# Mutations at an antibody interface with a cyclic nucleotide-binding domain

## The starting design

The target is a cyclic nucleotide-binding domain-containing protein from Chloroflexota, possibly a single domain of it. The binder is an antibody Fv.

Target sequence: MSNQVRVFESSTDGENIAAGHVIFSQGDHGDKMYAVQSGEVDILFNGKVVETVGEGGIFGEMAIIDEAPRSAGAVARTDCKIVPVDQKRFLYMVQNTPFFAISVMRVISQRVRKLDRLSYESEQK

Starting design: VH: QVQLVQSGAEVKKPGASVKVSCKASGYTFTSYAMHWVRQAPGQGLEWIGKIGTKDDDTHFNQKFEDRATLTVDRSTSTVYMELSSLRSEDTAVYYCAKLYYYEGSYWGQGTTVTVSS VL: DIQMTQSPSSLSASVGDRVTITCRTSGNIKNNLAWYQQKPGKAPKLLIYNAKTLQDAVPSRFSGSGSGTDYTLTISSLQPEDFATYYCQHYYNYPFTFGGGTKVEIK

All structures and binding effects are computed, and none of these binders has been made or assayed. Numbering is sequential along each chain. Binder residues are labelled heavy or light, and all others belong to the target.

The light chain covers the target loop from Ala18 to Val22. Heavy CDR3 reaches Gly20, Asp42, Leu44, Val75 and Arg77. Heavy Lys50 forms a salt bridge with Asp79, which also lies near the like-charged heavy Asp57. Each variant is compared with the working design, the best so far.

## The CDR3 loops and light CDR1

The first variant changes heavy Tyr102 to Met, replacing a ring that hydrogen-bonds to Asp42 and lies against Leu44 and Val75. It ranks worse and has no reliable pose. The tyrosine may help hold this design in place.

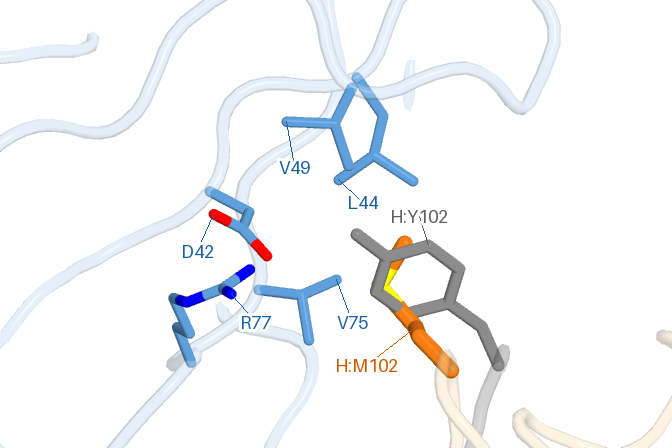
Heavy Tyr102 to Met near Asp42, Leu44 and Val75, with the old side chain gray, the new one orange and target residues blue. Each close-up shows one of several predicted models, with close polar atoms joined by dashes; the text goes by what most predictions agree on, which may be fewer bonds.

Light Asn32 rests against His21 and hydrogen-bonds to it and to the Val22 backbone. With light Asn32 to Arg, predicted affinity is far lower. The binding mode becomes uncertain, perhaps because arginine is too long for a position so close to the loop.

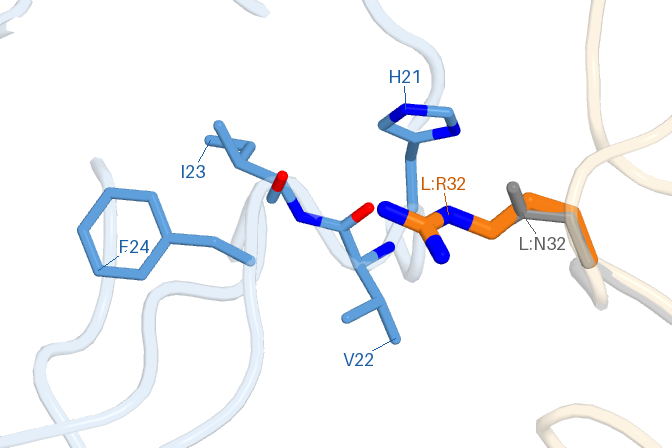
Light Asn32 to Arg, overlaid on the working design's pose near His21 and Val22.

Light Tyr94 to Arg replaces a residue that touches Ala18 and Asp79 and hydrogen-bonds to the latter. The predicted effect is negative, and the complex cannot be modelled with confidence. Arginine could in principle pair with Asp79, but charge seems a poor substitute for the ring's fit.

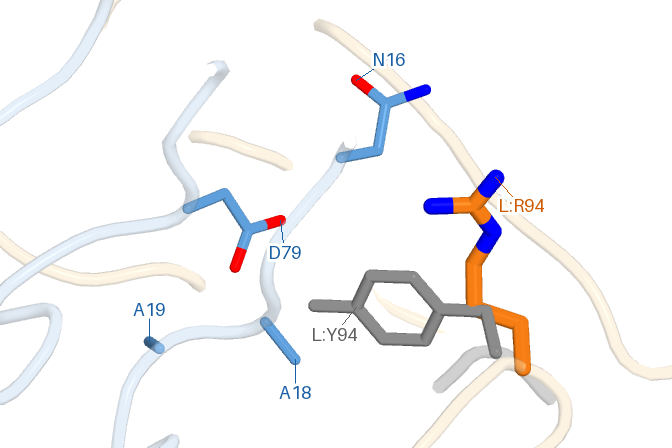
Light Tyr94 to Arg, overlaid on the working design's pose near Ala18 and Asp79.

Heavy Tyr100 lies against Gly20, Val75 and Arg77 and hydrogen-bonds to Asp42. Heavy Tyr100 to Pro is predicted to weaken binding greatly. No dependable pose emerges, possibly because proline restricts the backbone and distorts the loop.

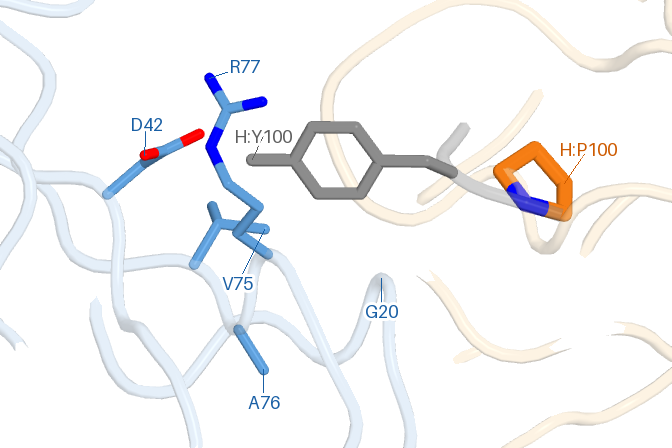
Heavy Tyr100 to Pro, overlaid on the working design's pose near Gly20, Asp42, Val75 and Arg77.

Heavy Tyr100 to Gln exchanges the same ring for a flexible amide. The variant ranks about the same and is not kept. Glutamine makes no lasting target contact, suggesting that the tyrosine's contacts bring little net benefit.

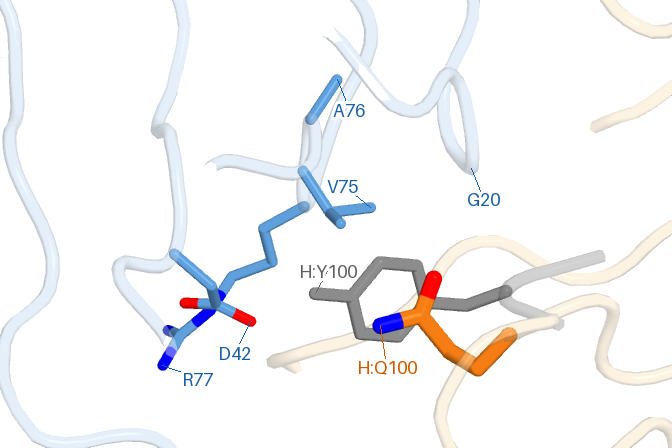
Heavy Tyr100 to Gln near Gly20, Asp42, Val75 and Arg77.

Light Phe96 to Tyr adds a hydroxyl to a ring that sits against Ala18. This variant is predicted to bind much worse, and its placement is unclear. The hydroxyl may lack room or a polar partner.

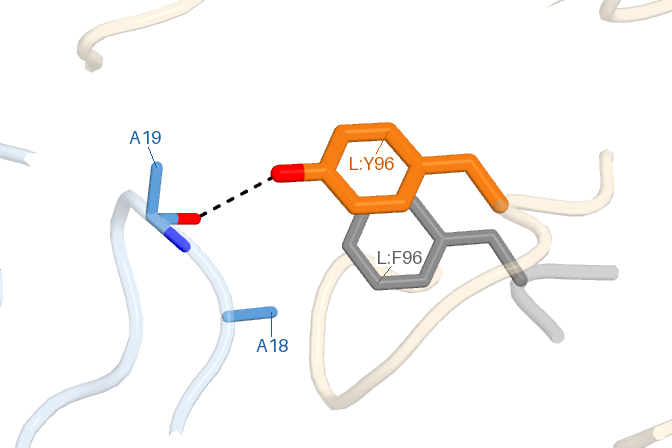
Light Phe96 to Tyr near Ala18 and Ala19.

Light Tyr92 to His puts a smaller ring in place of one resting on His21. Predicted affinity is essentially unchanged, and the tyrosine stays. The histidine only grazes Ala18, so the original contact appears dispensable at this stage.

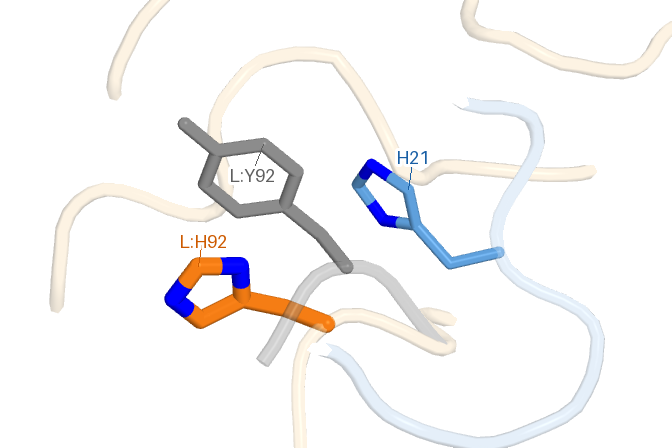
Light Tyr92 to His near target His21.

## The heavy chain around target Arg77

Heavy Tyr100 to Thr removes the ring that spans Gly20, Val75 and Arg77, along with its bond to Asp42. The variant ranks worse and lacks a well-defined pose. Since glutamine is tolerated, threonine's branching close to the backbone is a likelier cause than ring loss alone.

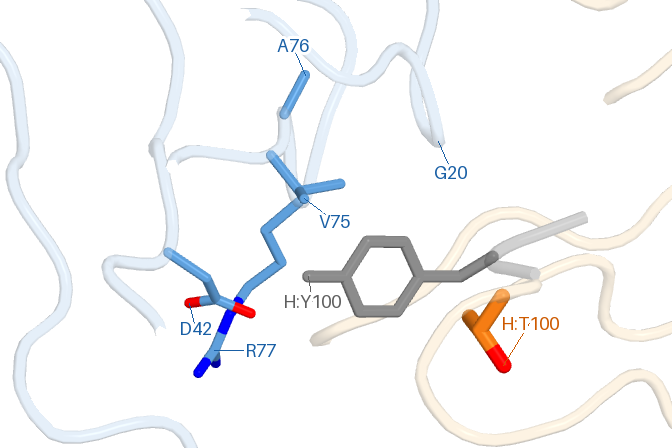
Heavy Tyr100 to Thr near Gly20, Asp42, Val75 and Arg77.

Heavy Tyr32 lies against Arg77 and hydrogen-bonds to it. For heavy Tyr32 to Lys, the predicted effect is neutral, and the mutation is not adopted. Lysine places a positive charge near the arginine at no evident cost, suggesting a peripheral position.

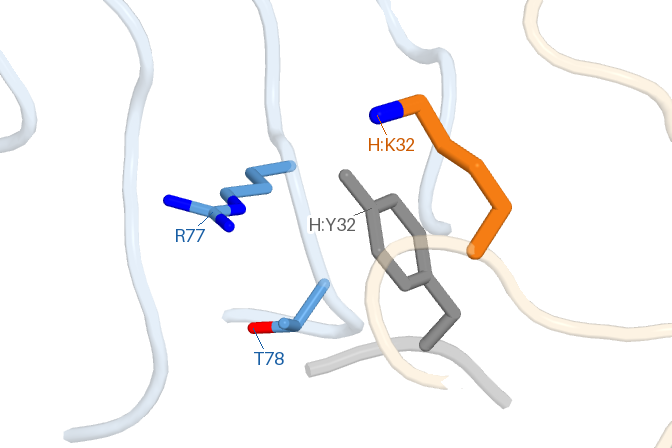
Heavy Tyr32 to Lys near Arg77 and Thr78.

Heavy Tyr100 to Phe keeps the ring that meets Gly20, Val75 and Arg77 but deletes the hydroxyl bonded to Asp42. Predicted affinity is much higher, and this becomes the working design. The ring now contacts Ala19, Gly20, Ala76 and Arg77. Elsewhere, light Lys30 gains a salt bridge with Glu15, and light Tyr92 a backbone-to-backbone hydrogen bond with Ala18. Losing the hydroxyl probably lets the ring settle against the small residues and the light chain seat more closely.

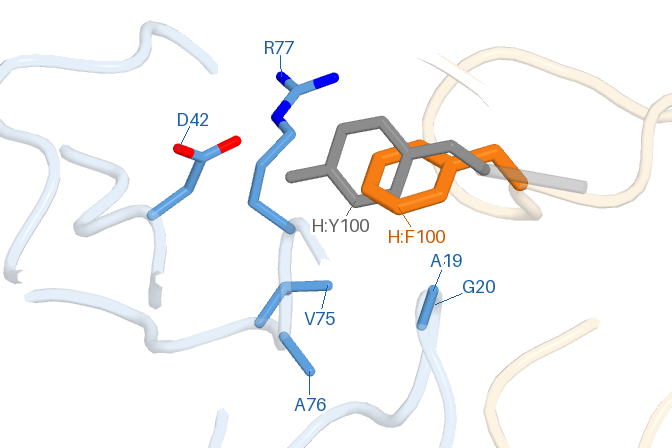
Heavy Tyr100 to Phe near Ala19, Gly20, Asp42, Val75, Ala76 and Arg77.

## Light CDR1 and the target loop

Light Asn32 to Ser shortens the side chain that bonds to His21 and the Val22 backbone. The variant is predicted to bind better and is carried forward. Serine keeps only the His21 hydrogen bond. Light Tyr92 gains contact with Ile17 but loses a backbone hydrogen bond to His21, and light Asn50 loses a hydrogen bond to Ser25. Together with the arginine result, this suggests that a small residue fits best.

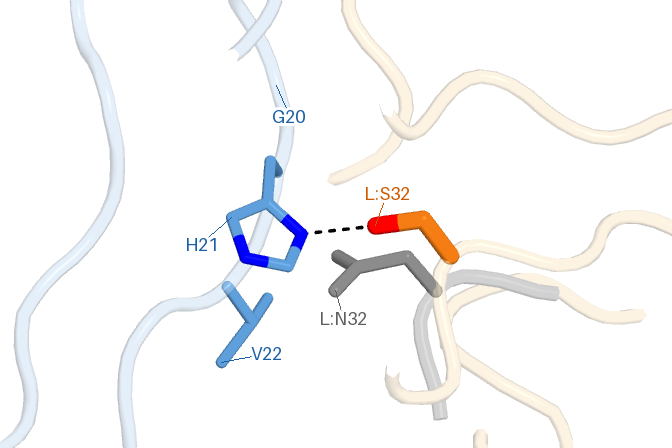
Light Asn32 to Ser near Gly20, His21 and Val22.

Light Lys30 to Tyr replaces the salt-bridge partner of Glu15. The predicted effect is negative. The tyrosine merely brushes His21 and Val22, and although light Ser32 now rests against His21, light Tyr92 no longer lies against Glu15. The lost charge pair is the likely cost.

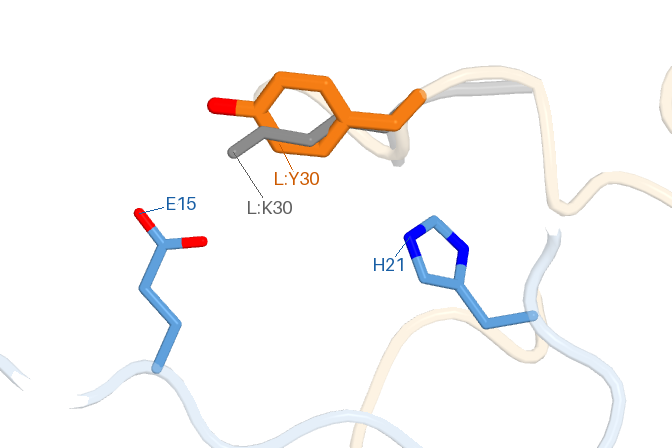
Light Lys30 to Tyr near Glu15 and His21.

## Heavy CDR3 and the adjoining light loops

Heavy Tyr102 to Met is now applied to the design carrying heavy Phe100 and light Ser32, again removing contacts with Asp42, Leu44 and Val75. It is predicted to strengthen binding and joins the working design. Methionine contacts Val75 alone, which does not explain the gain. The same mutation ranks worse in the starting design, so an interface better anchored elsewhere may no longer need the tyrosine.

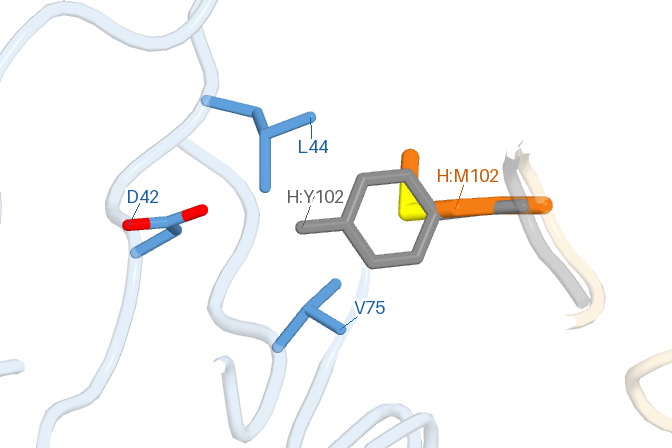
Heavy Tyr102 to Met near Asp42, Leu44 and Val75.

Heavy Phe100 to Leu substitutes a branched aliphatic group for the ring on Ala19, Gly20, Ala76 and Arg77. The variant ranks far worse. Leucine only skims Ala19 and Gly20, implying that this surface needs a broad, flat group as well as a nonpolar one.

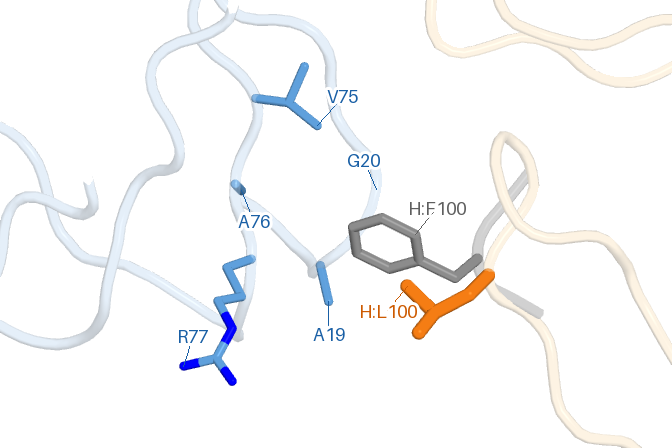
Heavy Phe100 to Leu near Ala19, Gly20, Ala76 and Arg77.

With light Lys30 to Leu, which removes the charge facing Glu15, predicted affinity is lower. Leucine makes marginal contact with His21 and Val22, and light Tyr92 loses its packing and hydrogen bond with Glu15. As with tyrosine, the result suggests that lysine both pairs with Glu15 and holds it near light Tyr92.

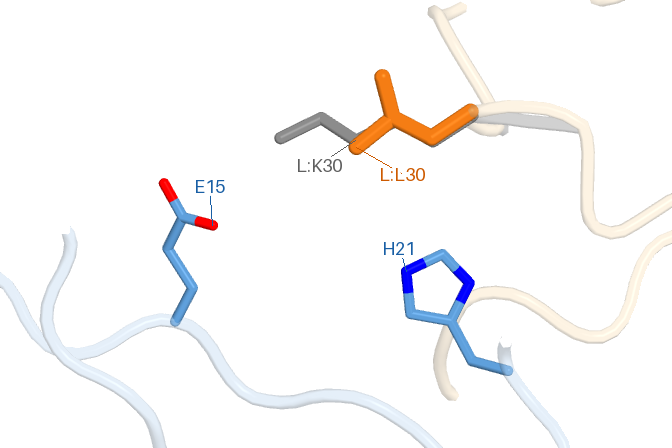
Light Lys30 to Leu near Glu15 and His21.

Heavy Phe100 to Gly deletes the side chain covering Ala19, Gly20, Ala76 and Arg77. It is predicted to weaken binding sharply. Glycine keeps no consistent target contact, probably leaving a gap and a looser loop.

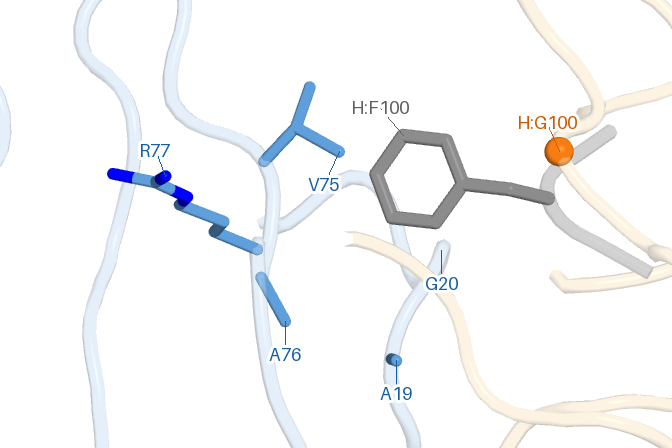
Heavy Phe100 to Gly near Ala19, Gly20, Ala76 and Arg77.

Light Tyr91 lies against Gly20 and His21. Light Tyr91 to Met is predicted to bind far worse, and no reliable pose is found. A flexible chain may be unable to support the target loop as the rigid ring does.

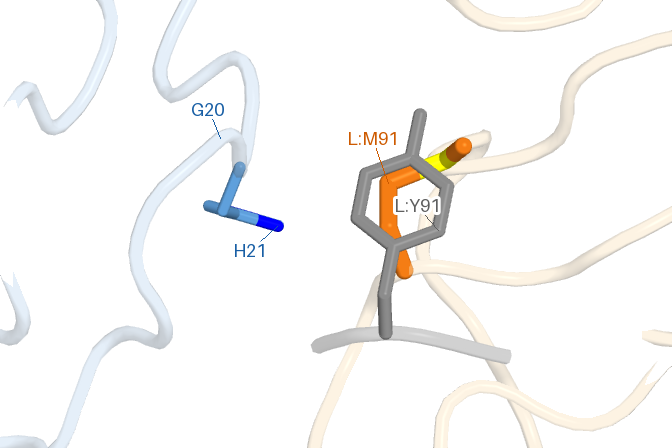
Light Tyr91 to Met near Gly20 and His21.

## The final design

The best design combines heavy Tyr100 to Phe, light Asn32 to Ser and heavy Tyr102 to Met. It ranks far better than the start, and its interface is modelled with confidence.

Final design: VH: QVQLVQSGAEVKKPGASVKVSCKASGYTFTSYAMHWVRQAPGQGLEWIGKIGTKDDDTHFNQKFEDRATLTVDRSTSTVYMELSSLRSEDTAVYYCAKLFYMEGSYWGQGTTVTVSS VL: DIQMTQSPSSLSASVGDRVTITCRTSGNIKNSLAWYQQKPGKAPKLLIYNAKTLQDAVPSRFSGSGSGTDYTLTISSLQPEDFATYYCQHYYNYPFTFGGGTKVEIK

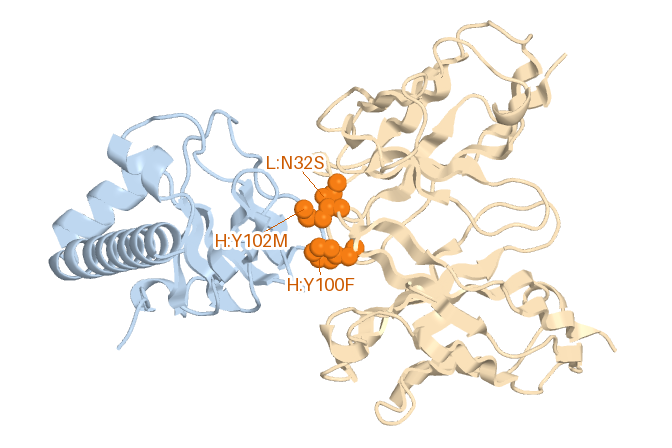
The final complex, with the target pale blue, the binder pale orange and side chains that differ from the start as orange spheres.

## What the target wants from a binder

The predictions favor aromatic rings around the target loop from Ala18 to His21. Phenylalanine suits heavy 100, against Ala19, Gly20, Ala76 and Arg77, and light 96, against Ala18. Tyrosine suits light 91, over Gly20 and His21, and light 94, between Ala18 and Asp79.

Among polar contacts, the predictions favor lysine at light 30 opposite Glu15 and a small hydrogen-bonding residue at light 32 beside His21. The salt bridge from heavy Lys50 to Asp79 persists but is not probed by any variant. Methionine at heavy 102, against Val75, is favored only in the design with heavy Phe100 and light Ser32. Heavy 32 and light 92 each tolerate a substitution in the starting design.

The predictions argue against a hydroxyl on either phenylalanine, a non-aromatic residue at heavy 100, methionine at light 91, arginine at light 32 or 94, and an uncharged residue at light 30. Close fit appears to matter more than extra hydrogen bonds, since every retained mutation gives up hydrogen bonding at its own position.